A lone tryptophan, in a loop near the end of the chain, marks the binding site on the target, an IDEAL domain-containing protein from Bacillales. Around it lie a hydrophobic helix face, an exposed strand and several acidic side chains. The binder is a 124-residue nanobody. All structures and binding effects here are computed rather than measured, with a model scoring each interface.

Target sequence: MYVRLHKYHSEKFALCIKTDVIENFLIINMNCTKLSTLVFTKELSGSSIIIRGINANLQGNYAYDSADAFMEINLIEIDFPDNSDGDLEDEILKIAQKISNEFLWKIDLRE

Starting nanobody: QVQLVESGGGLVQAGGSLRLSCAASRRISSFSSMAWFRQAPGKEREFVAKISGRSGSTTYGDSVKGRFTISRDNAEYLVYLQMDSLKPEDTAVYYCAAKNRFSIGPGEVPYTYWGQGTQVTVSS

Computed backbone of the complex, before any changes:
């Protein structure tokens, strides 16, 4: 396990959100299905997407996996099928916007 | 689920060239960007080069600008790092990394997918 540069938000929010808070929001308000701690799925237009909560300050050099159980997180990532088209991506953006609005976080829209 | 595998590292004399490859298990356009980083023993990981997943725009670290070129193949599963005019200070483990398009957080989004790295050694 390798610790990389931590990034806490500069826009007056706590740098992390408690895991219980985000999990309740995703289950109750976003109607996501919990697969494991900090790992959720949701059906969109016949495709399944994966939503993961991450504490970026603790990640190593390998692909992230769901075995890490964080008590608080500072990042949410959404994965989707490789053969997805633009319509699915537009729906995913709407999901990302709802999460962004709830926690007053930002979606990385750069390039 | 996402896998990144680097190849092409090795031993080369100063002034020489190497090309590194990164094979991704997803289309490059499905990421916000892909990048090369490097880490020499006892040093912090250093940004080398980045290519945007959709536009193909490139960015380079100051220490490699003009000598290294990042590119991708037409099939969208391979990213390359062409390294020319190599110097002993380029000796490092080189890592391929990718940033998700749909990452939400309070600040700058990190690269969350990383390969295992490939060693580049430049002898003087």

Numbering runs sequentially along each chain, not by an antibody scheme. In the starting complex, the nanobody's CDR3 runs between the target's Ile76–Ile78 strand and the loop holding that tryptophan, Trp105, while CDR1 lies near target Asp79 and Asp82. Every substitution is in the nanobody. Each mutant is built on and compared with the reference, the best design so far.

The first mutant is G105L/Y113W, both in CDR3. Gly105 makes a backbone hydrogen bond with target Lys106, and Tyr113 hydrogen-bonds to target Asp79. The mutant scores below the reference, and the model cannot place it with confidence. Leucine may crowd a spot that suits glycine, or tryptophan may fail to replace the tyrosine hydroxyl; the pair does not tell us which.

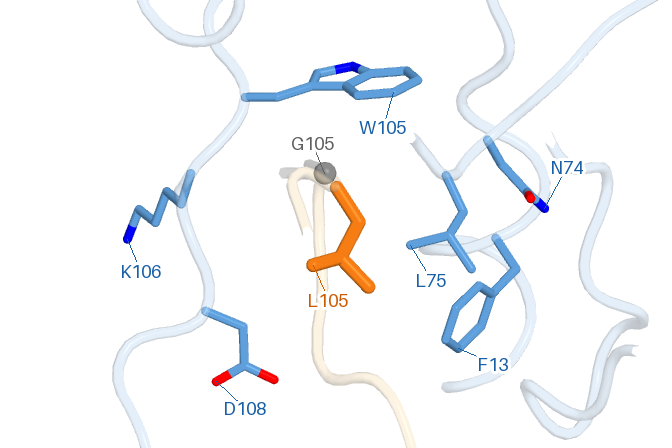
G105L near target Trp105 and Lys106, with the old side chain in gray, the new one in orange and target residues in blue. These views use one predicted model apiece and draw its polar contacts as dashes; the discussion ignores those that don't recur across predictions.

S103V/G107P also alters CDR3. Ser103 pairs its backbone with that of target Asp108, while Gly107 has no stable contact. This mutant scores below the reference too, with no reliable pose. Valine can make the same backbone bond as serine, so the contacts offer no clear explanation, and neither substitution can be singled out.

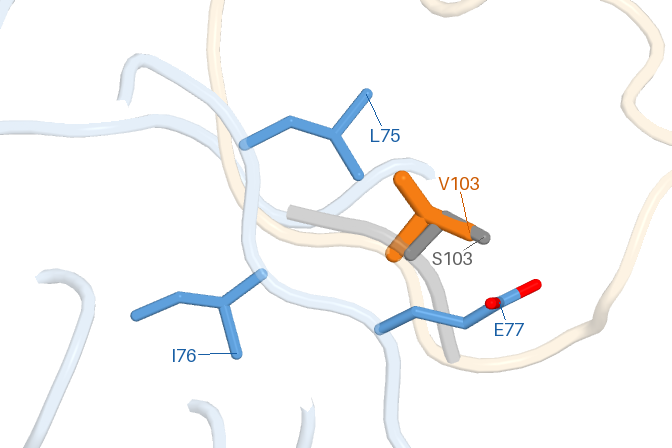
S103V beside target Leu75, Ile76 and Glu77.

T112S removes a methyl group from a CDR3 threonine that hydrogen-bonds to target Glu77. The score is essentially unchanged, and the reference stays. Serine keeps that bond and also packs against and hydrogen-bonds to target Tyr62. The methyl group appears dispensable.

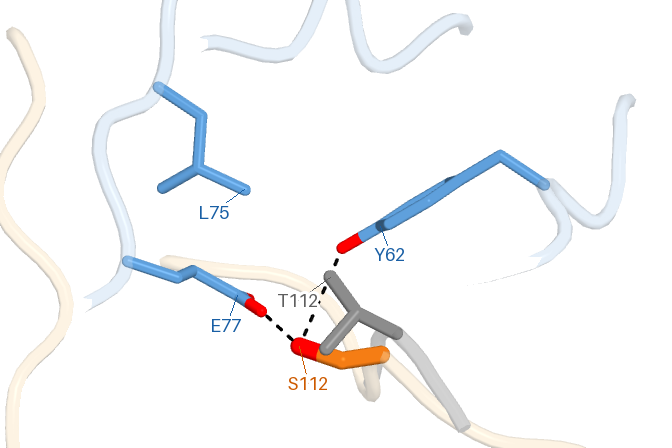
T112S with target Tyr62, Leu75 and Glu77.

I104R changes a CDR3 residue that pairs its backbone with target Ile76 and nestles among target Ile76, Ile78, Ala96, Ile99, Ser100, Trp105 and Ile107. It scores below the reference and yields no dependable complex. A long, charged side chain is probably a poor match for this largely hydrophobic pocket, where it would give up water without finding a countercharge.

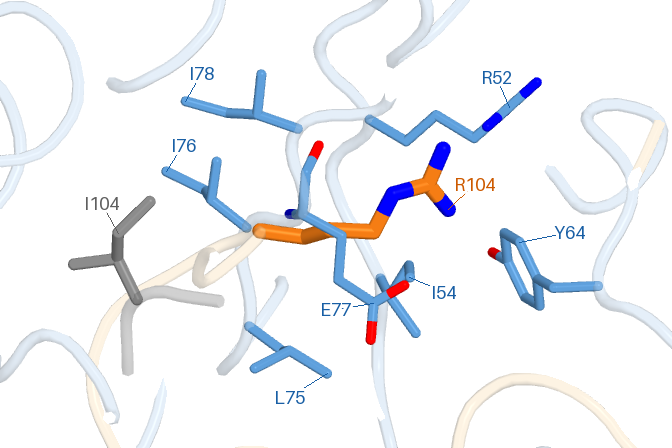
I104R with target Ile54 and the stretch from Leu75 to Ile78.

N100D/G105D puts two aspartates into CDR3. Asn100 rests against target Glu77 and hydrogen-bonds to Asp79, and Gly105 has its backbone bond to target Lys106. The pair scores below the reference, with its placement uncertain. Repulsion between the new Asp100 and the neighbouring target acids is plausible, though losing the glycine could matter as much.

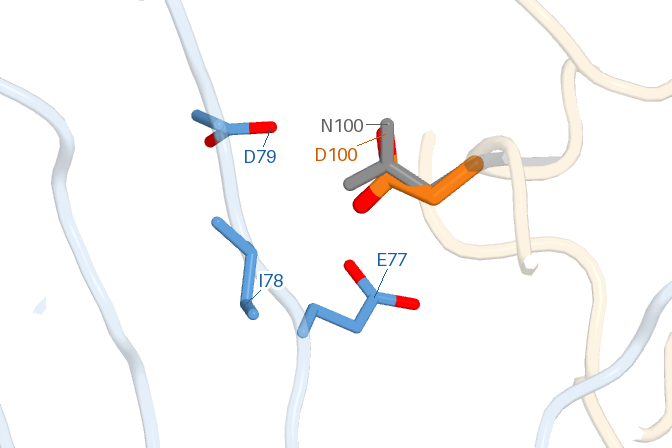
N100D facing target Glu77, Ile78 and Asp79.

In S103R/P106S, the CDR3 residues replaced are the serine paired with target Asp108 and a proline lying against target Trp105. The mutant scores level with the reference and is not kept. Arg103 retains the backbone pairing, adds a salt bridge to Asp108 and hydrogen-bonds to the backbone of target Asp108 and Arg110. Ser106 still touches Trp105 and bonds to the backbone of target Leu15 and Asn74. The cost of taking polar groups out of water, or of loosening the loop, may cancel these gains.

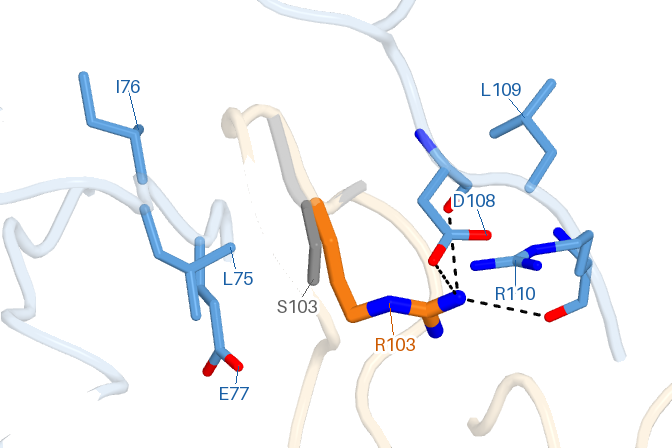
S103R with target Glu77, Asp108, Leu109 and Arg110.

R27N/P110F spans two loops. Arg27 in CDR1 lies against target Asp82 and hydrogen-bonds with Asp82 and Ser84, while Pro110 in CDR3 only grazes target Ala56. The result is a score below the reference and no trustworthy pose. Removing a positive charge beside an acidic loop could be responsible, as could trading a shape-setting proline for a bulky ring.

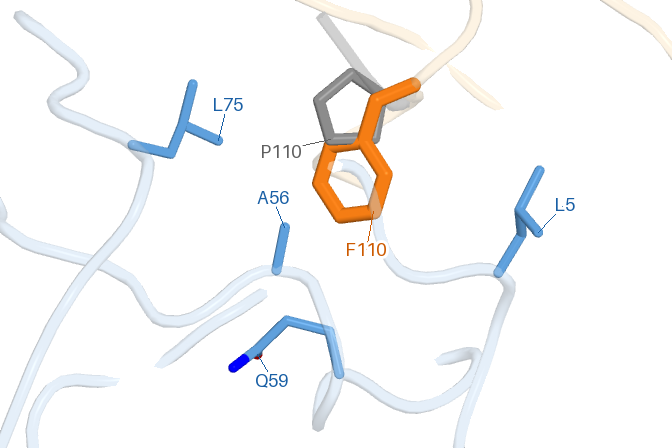
P110F near target Ala56, Gln59 and Leu75.

S32N/T112S combines a CDR1 substitution with the serine tried earlier. Ser32 hydrogen-bonds to the backbone of target Arg110, and Thr112 to target Glu77. This mutant scores above the reference and replaces it, so both substitutions carry forward. The new residues keep those same bonds, and nanobody Tyr113 now packs against target Tyr64. Since T112S alone was neutral, the gain probably comes from Asn32 or the combination, although the contacts barely explain it.

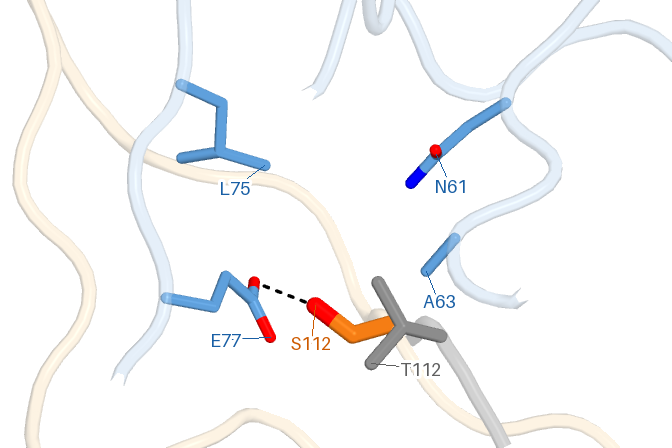
T112S with target Asn61, Leu75 and Glu77.

R26F/N100L replaces two polar residues with hydrophobic ones. Arg26 in CDR1 forms a salt bridge with target Asp79 and touches Asp82, and Asn100 now hydrogen-bonds to both target Glu77 and Asp79. The mutant scores far below the reference, and no convincing complex emerges. Both substitutions remove a polar partner of Asp79, so either or both could account for the drop.

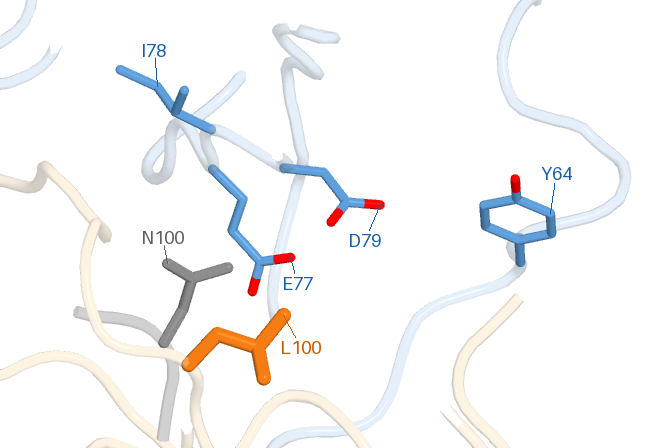
N100L with target Tyr64, Glu77 and Asp79.

S52R/N100L pairs the same leucine with a change in CDR2, where Ser52 touches target Glu111. Asn100 again starts out bonded to target Glu77 and Asp79. Scoring above the reference, this mutant takes its place. Arg52 forms a salt bridge with target Asp108 and bonds to the backbone of Arg110, while Leu100 packs against Glu77 and Asp79. Nanobody Asn32 loses its bond to target Arg110, and Tyr113 its bond to Asp79. A positive charge plausibly suits the target's acidic tail, though neither substitution is tested alone. Leucine is evidently acceptable here, which shifts suspicion for the previous result toward R26F.

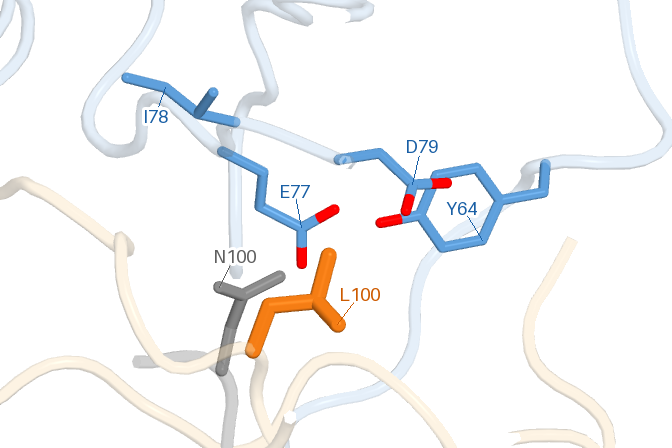
N100L alongside target Glu77, Ile78 and Asp79.

I104S/Y111R changes the isoleucine in the pocket by target Trp105, along with a CDR3 tyrosine that only brushes target Gly60. It scores far below the reference, without a credible pose. Serine would leave much of the hydrophobic pocket empty, which agrees with the earlier hint that this site wants a nonpolar occupant. Y111R may contribute as well.

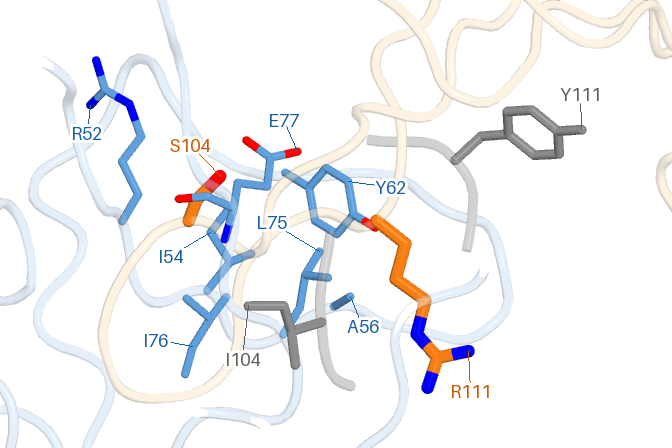
I104S and Y111R with target Ile54, Ala56, Tyr62 and Ile76.

F102Y/G107P adds a hydroxyl and a proline to CDR3. Phe102 pairs its backbone with target Ile78 and packs among target Ile78, Phe80, Glu89, Ile92, Leu93 and Leu109; Gly107 still has no lasting contact. The mutant scores above the reference, and both substitutions are adopted. Tyr102 keeps the backbone pairing and much of the packing, and hydrogen-bonds to Glu89. Pro107 settles against target Phe13 and Lys106, and nanobody Arg52 gains a salt bridge to target Glu111. Tyrosine seems suited to a hydrophobic patch with an acidic rim, and proline may steady the loop, but their shares cannot be separated. Proline at 107 is therefore unlikely to explain the S103V/G107P result by itself.

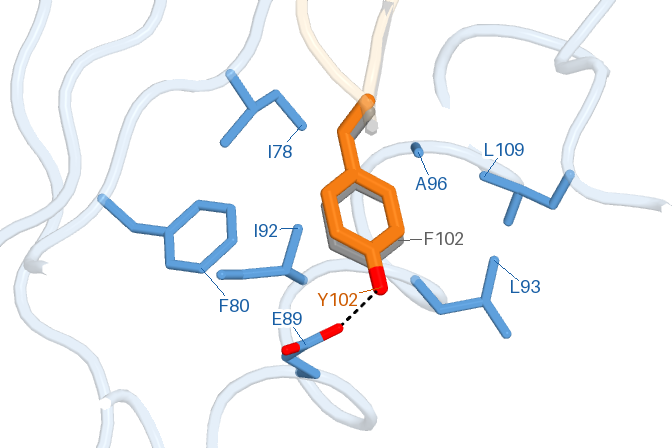
F102Y among target Ile78, Phe80, Glu89, Ile92 and Leu109.

N32F/Y113S enlarges one side chain and shrinks another. Asn32 now hydrogen-bonds to the backbone of target Asp108, and Tyr113 packs against and bonds to target Glu77. The score lands far below the reference, and the pose is unresolved. Phenylalanine has no side-chain group for the first bond, and serine is probably too short for the second, so either could be at fault.

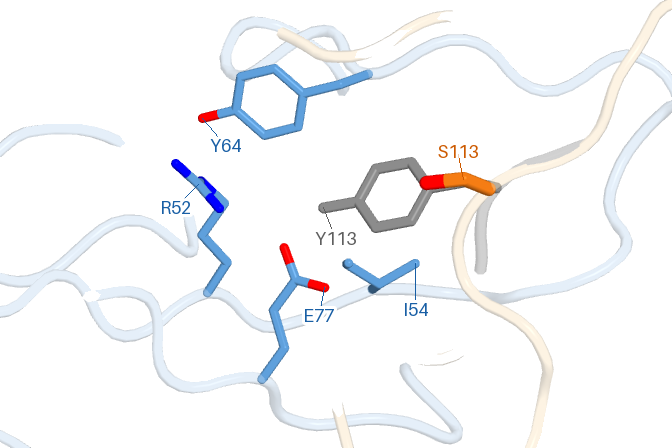
Y113S near target Ile54, Tyr64 and Glu77.

Y111I replaces the CDR3 tyrosine that now makes only glancing contact with target Ala56 and Asn57. It scores far below the reference. Ile111 still skims Ala56, but farther away nanobody Arg52 loses its bonds to target Asp108, and Ser55 its bond to target Glu111. New salt bridges from nanobody Arg27 to target Asp82 and from Lys99 to Asp108 do not compensate. The tyrosine's own contacts cannot explain such a drop; its ring may support the shape of CDR3.

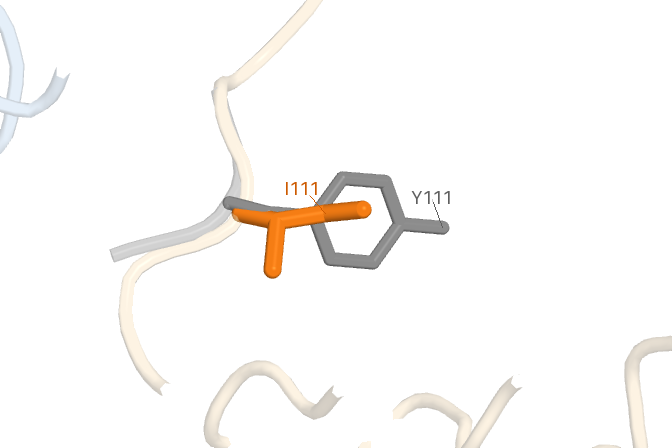
Y111I, with no target residue close enough to be drawn.

Y113R gives a positive charge to the position where tyrosine packs against and hydrogen-bonds to target Glu77. The mutant roughly ties with the reference, which is retained. Arg113 forms a salt bridge with Glu77 and lies against target Tyr64, while nanobody Arg52 loses its salt bridge to target Glu111. One ion pair appears to be traded for another, and either long, hydrogen-bonding side chain seems to serve at 113.

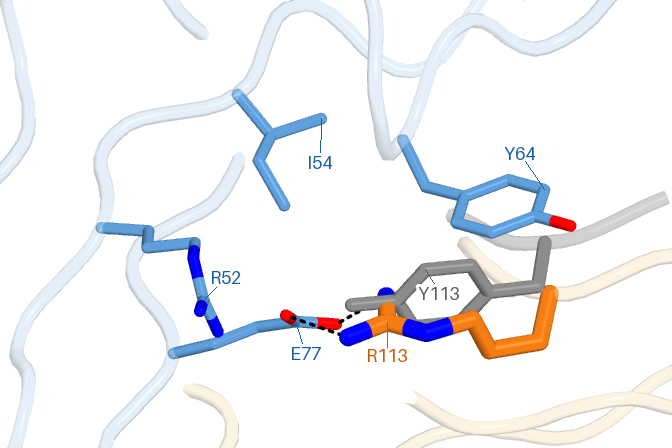
Y113R with target Ile54, Tyr64 and Glu77.

N32R/Y102F changes the asparagine bonded to the backbone of target Asp108 and removes the hydroxyl with which Tyr102 reaches target Glu89. This mutant scores far below the reference and cannot be positioned reliably. Earlier references carried Phe102, so arginine at 32 is the likelier cause, perhaps because it is too large, though the lost hydroxyl may add to the effect. Acidic residues nearby do not guarantee that an arginine will help.

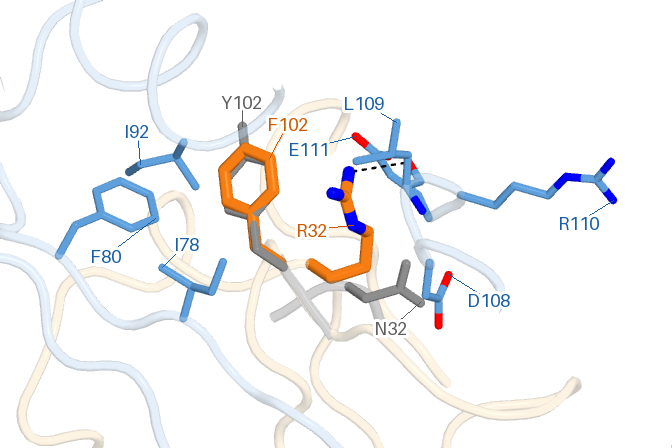
Y102F and N32R with target Phe80, Ile92, Asp108 and Arg110.

I104F/V109P alters the pocket isoleucine, which lies among target Ile76, Ala96, Ile99 and Trp105, and a CDR3 valine resting on target Lys106. Its score falls far below the reference, with no well-defined complex. Phenylalanine is hydrophobic but may be too big or rigid for the pocket. A further proline could also distort a loop that already has them at 106, 107 and 110.

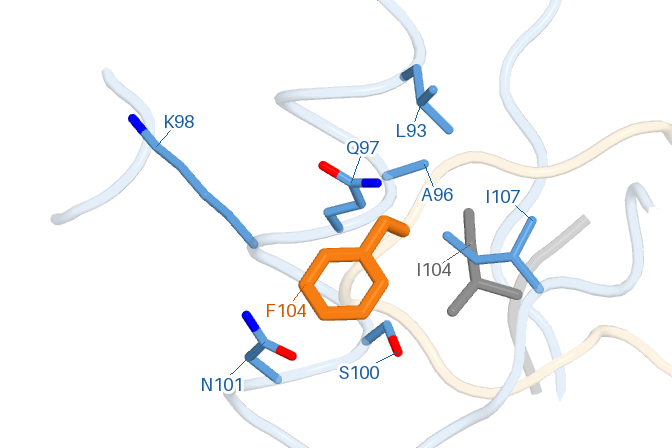
I104F near target Leu93, Ala96, Ser100 and Ile107.

S30R lengthens a CDR1 residue that has no consistent target contact in the reference. The mutant scores above it and becomes the new reference. Arg30 forms salt bridges with target Asp79 and Asp82, packs against Phe80 and hydrogen-bonds to its backbone, although nanobody Arg52 loses its contact with target Glu111. The gain belongs to this single substitution, probably because arginine reaches an acidic patch that the serine left unused.

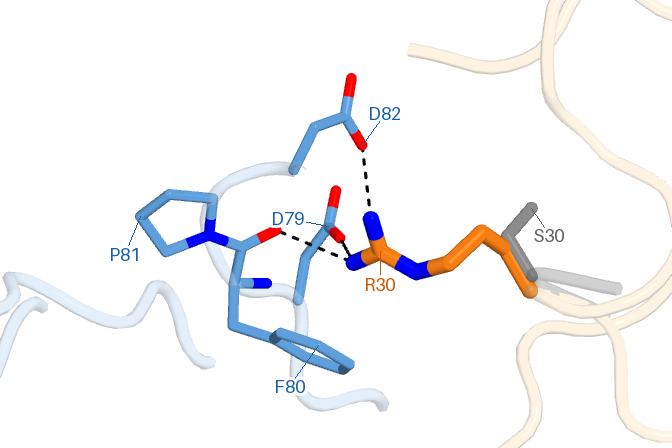
S30R with target Asp79, Phe80, Pro81 and Asp82.

The best design overall is S30R/S32N/S52R/N100L/F102Y/G107P/T112S. It scores far above the starting nanobody, and its interface is predicted with confidence.

Final nanobody: QVQLVESGGGLVQAGGSLRLSCAASRRISRFNSMAWFRQAPGKEREFVAKIRGRSGSTTYGDSVKGRFTISRDNAEYLVYLQMDSLKPEDTAVYYCAAKLRYSIGPPEVPYSYWGQGTQVTVSS

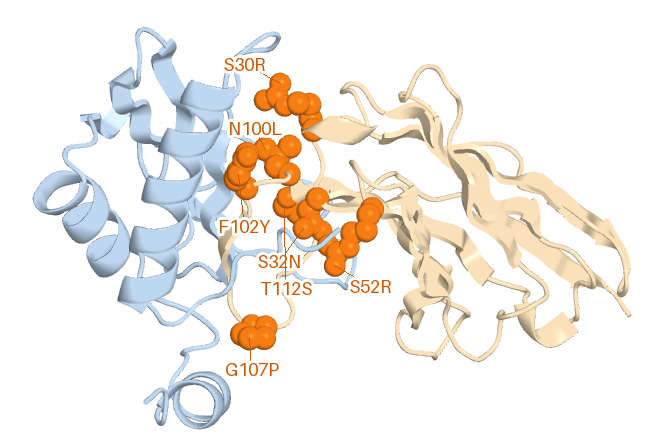
The final complex, with the target in pale blue, the nanobody in pale orange and the side chains that differ from the start as orange spheres.

For this target, the predictions favor a CDR3 whose backbone pairs with target Ile78, Ile76 and Lys106 through nanobody positions 102, 104 and 105. They favor isoleucine at 104 in the pocket by target Trp105, and an aromatic ring at 102 against target Phe80 and Ile92, with tyrosine also reaching Glu89. Glycine at 105 and proline at 107 complete this segment in the best design.

Around that core, the predictions favor arginines that can reach the target's acids: nanobody positions 26 and 30 for Asp79, 30 also for Asp82, and 52 for Asp108. Near target Glu77, leucine fits at 100, serine or threonine at 112, and tyrosine or arginine at 113. Position 32 appears to want a small polar side chain such as asparagine.

The clearest things to avoid are arginine at 104 and isoleucine in place of Tyr111, a residue that matters despite hardly touching the target. On the weaker evidence of paired substitutions, the predictions also discourage shrinking or enlarging Ile104, replacing Gly105, putting bulk at 32, removing Arg26 and placing an acid at 100.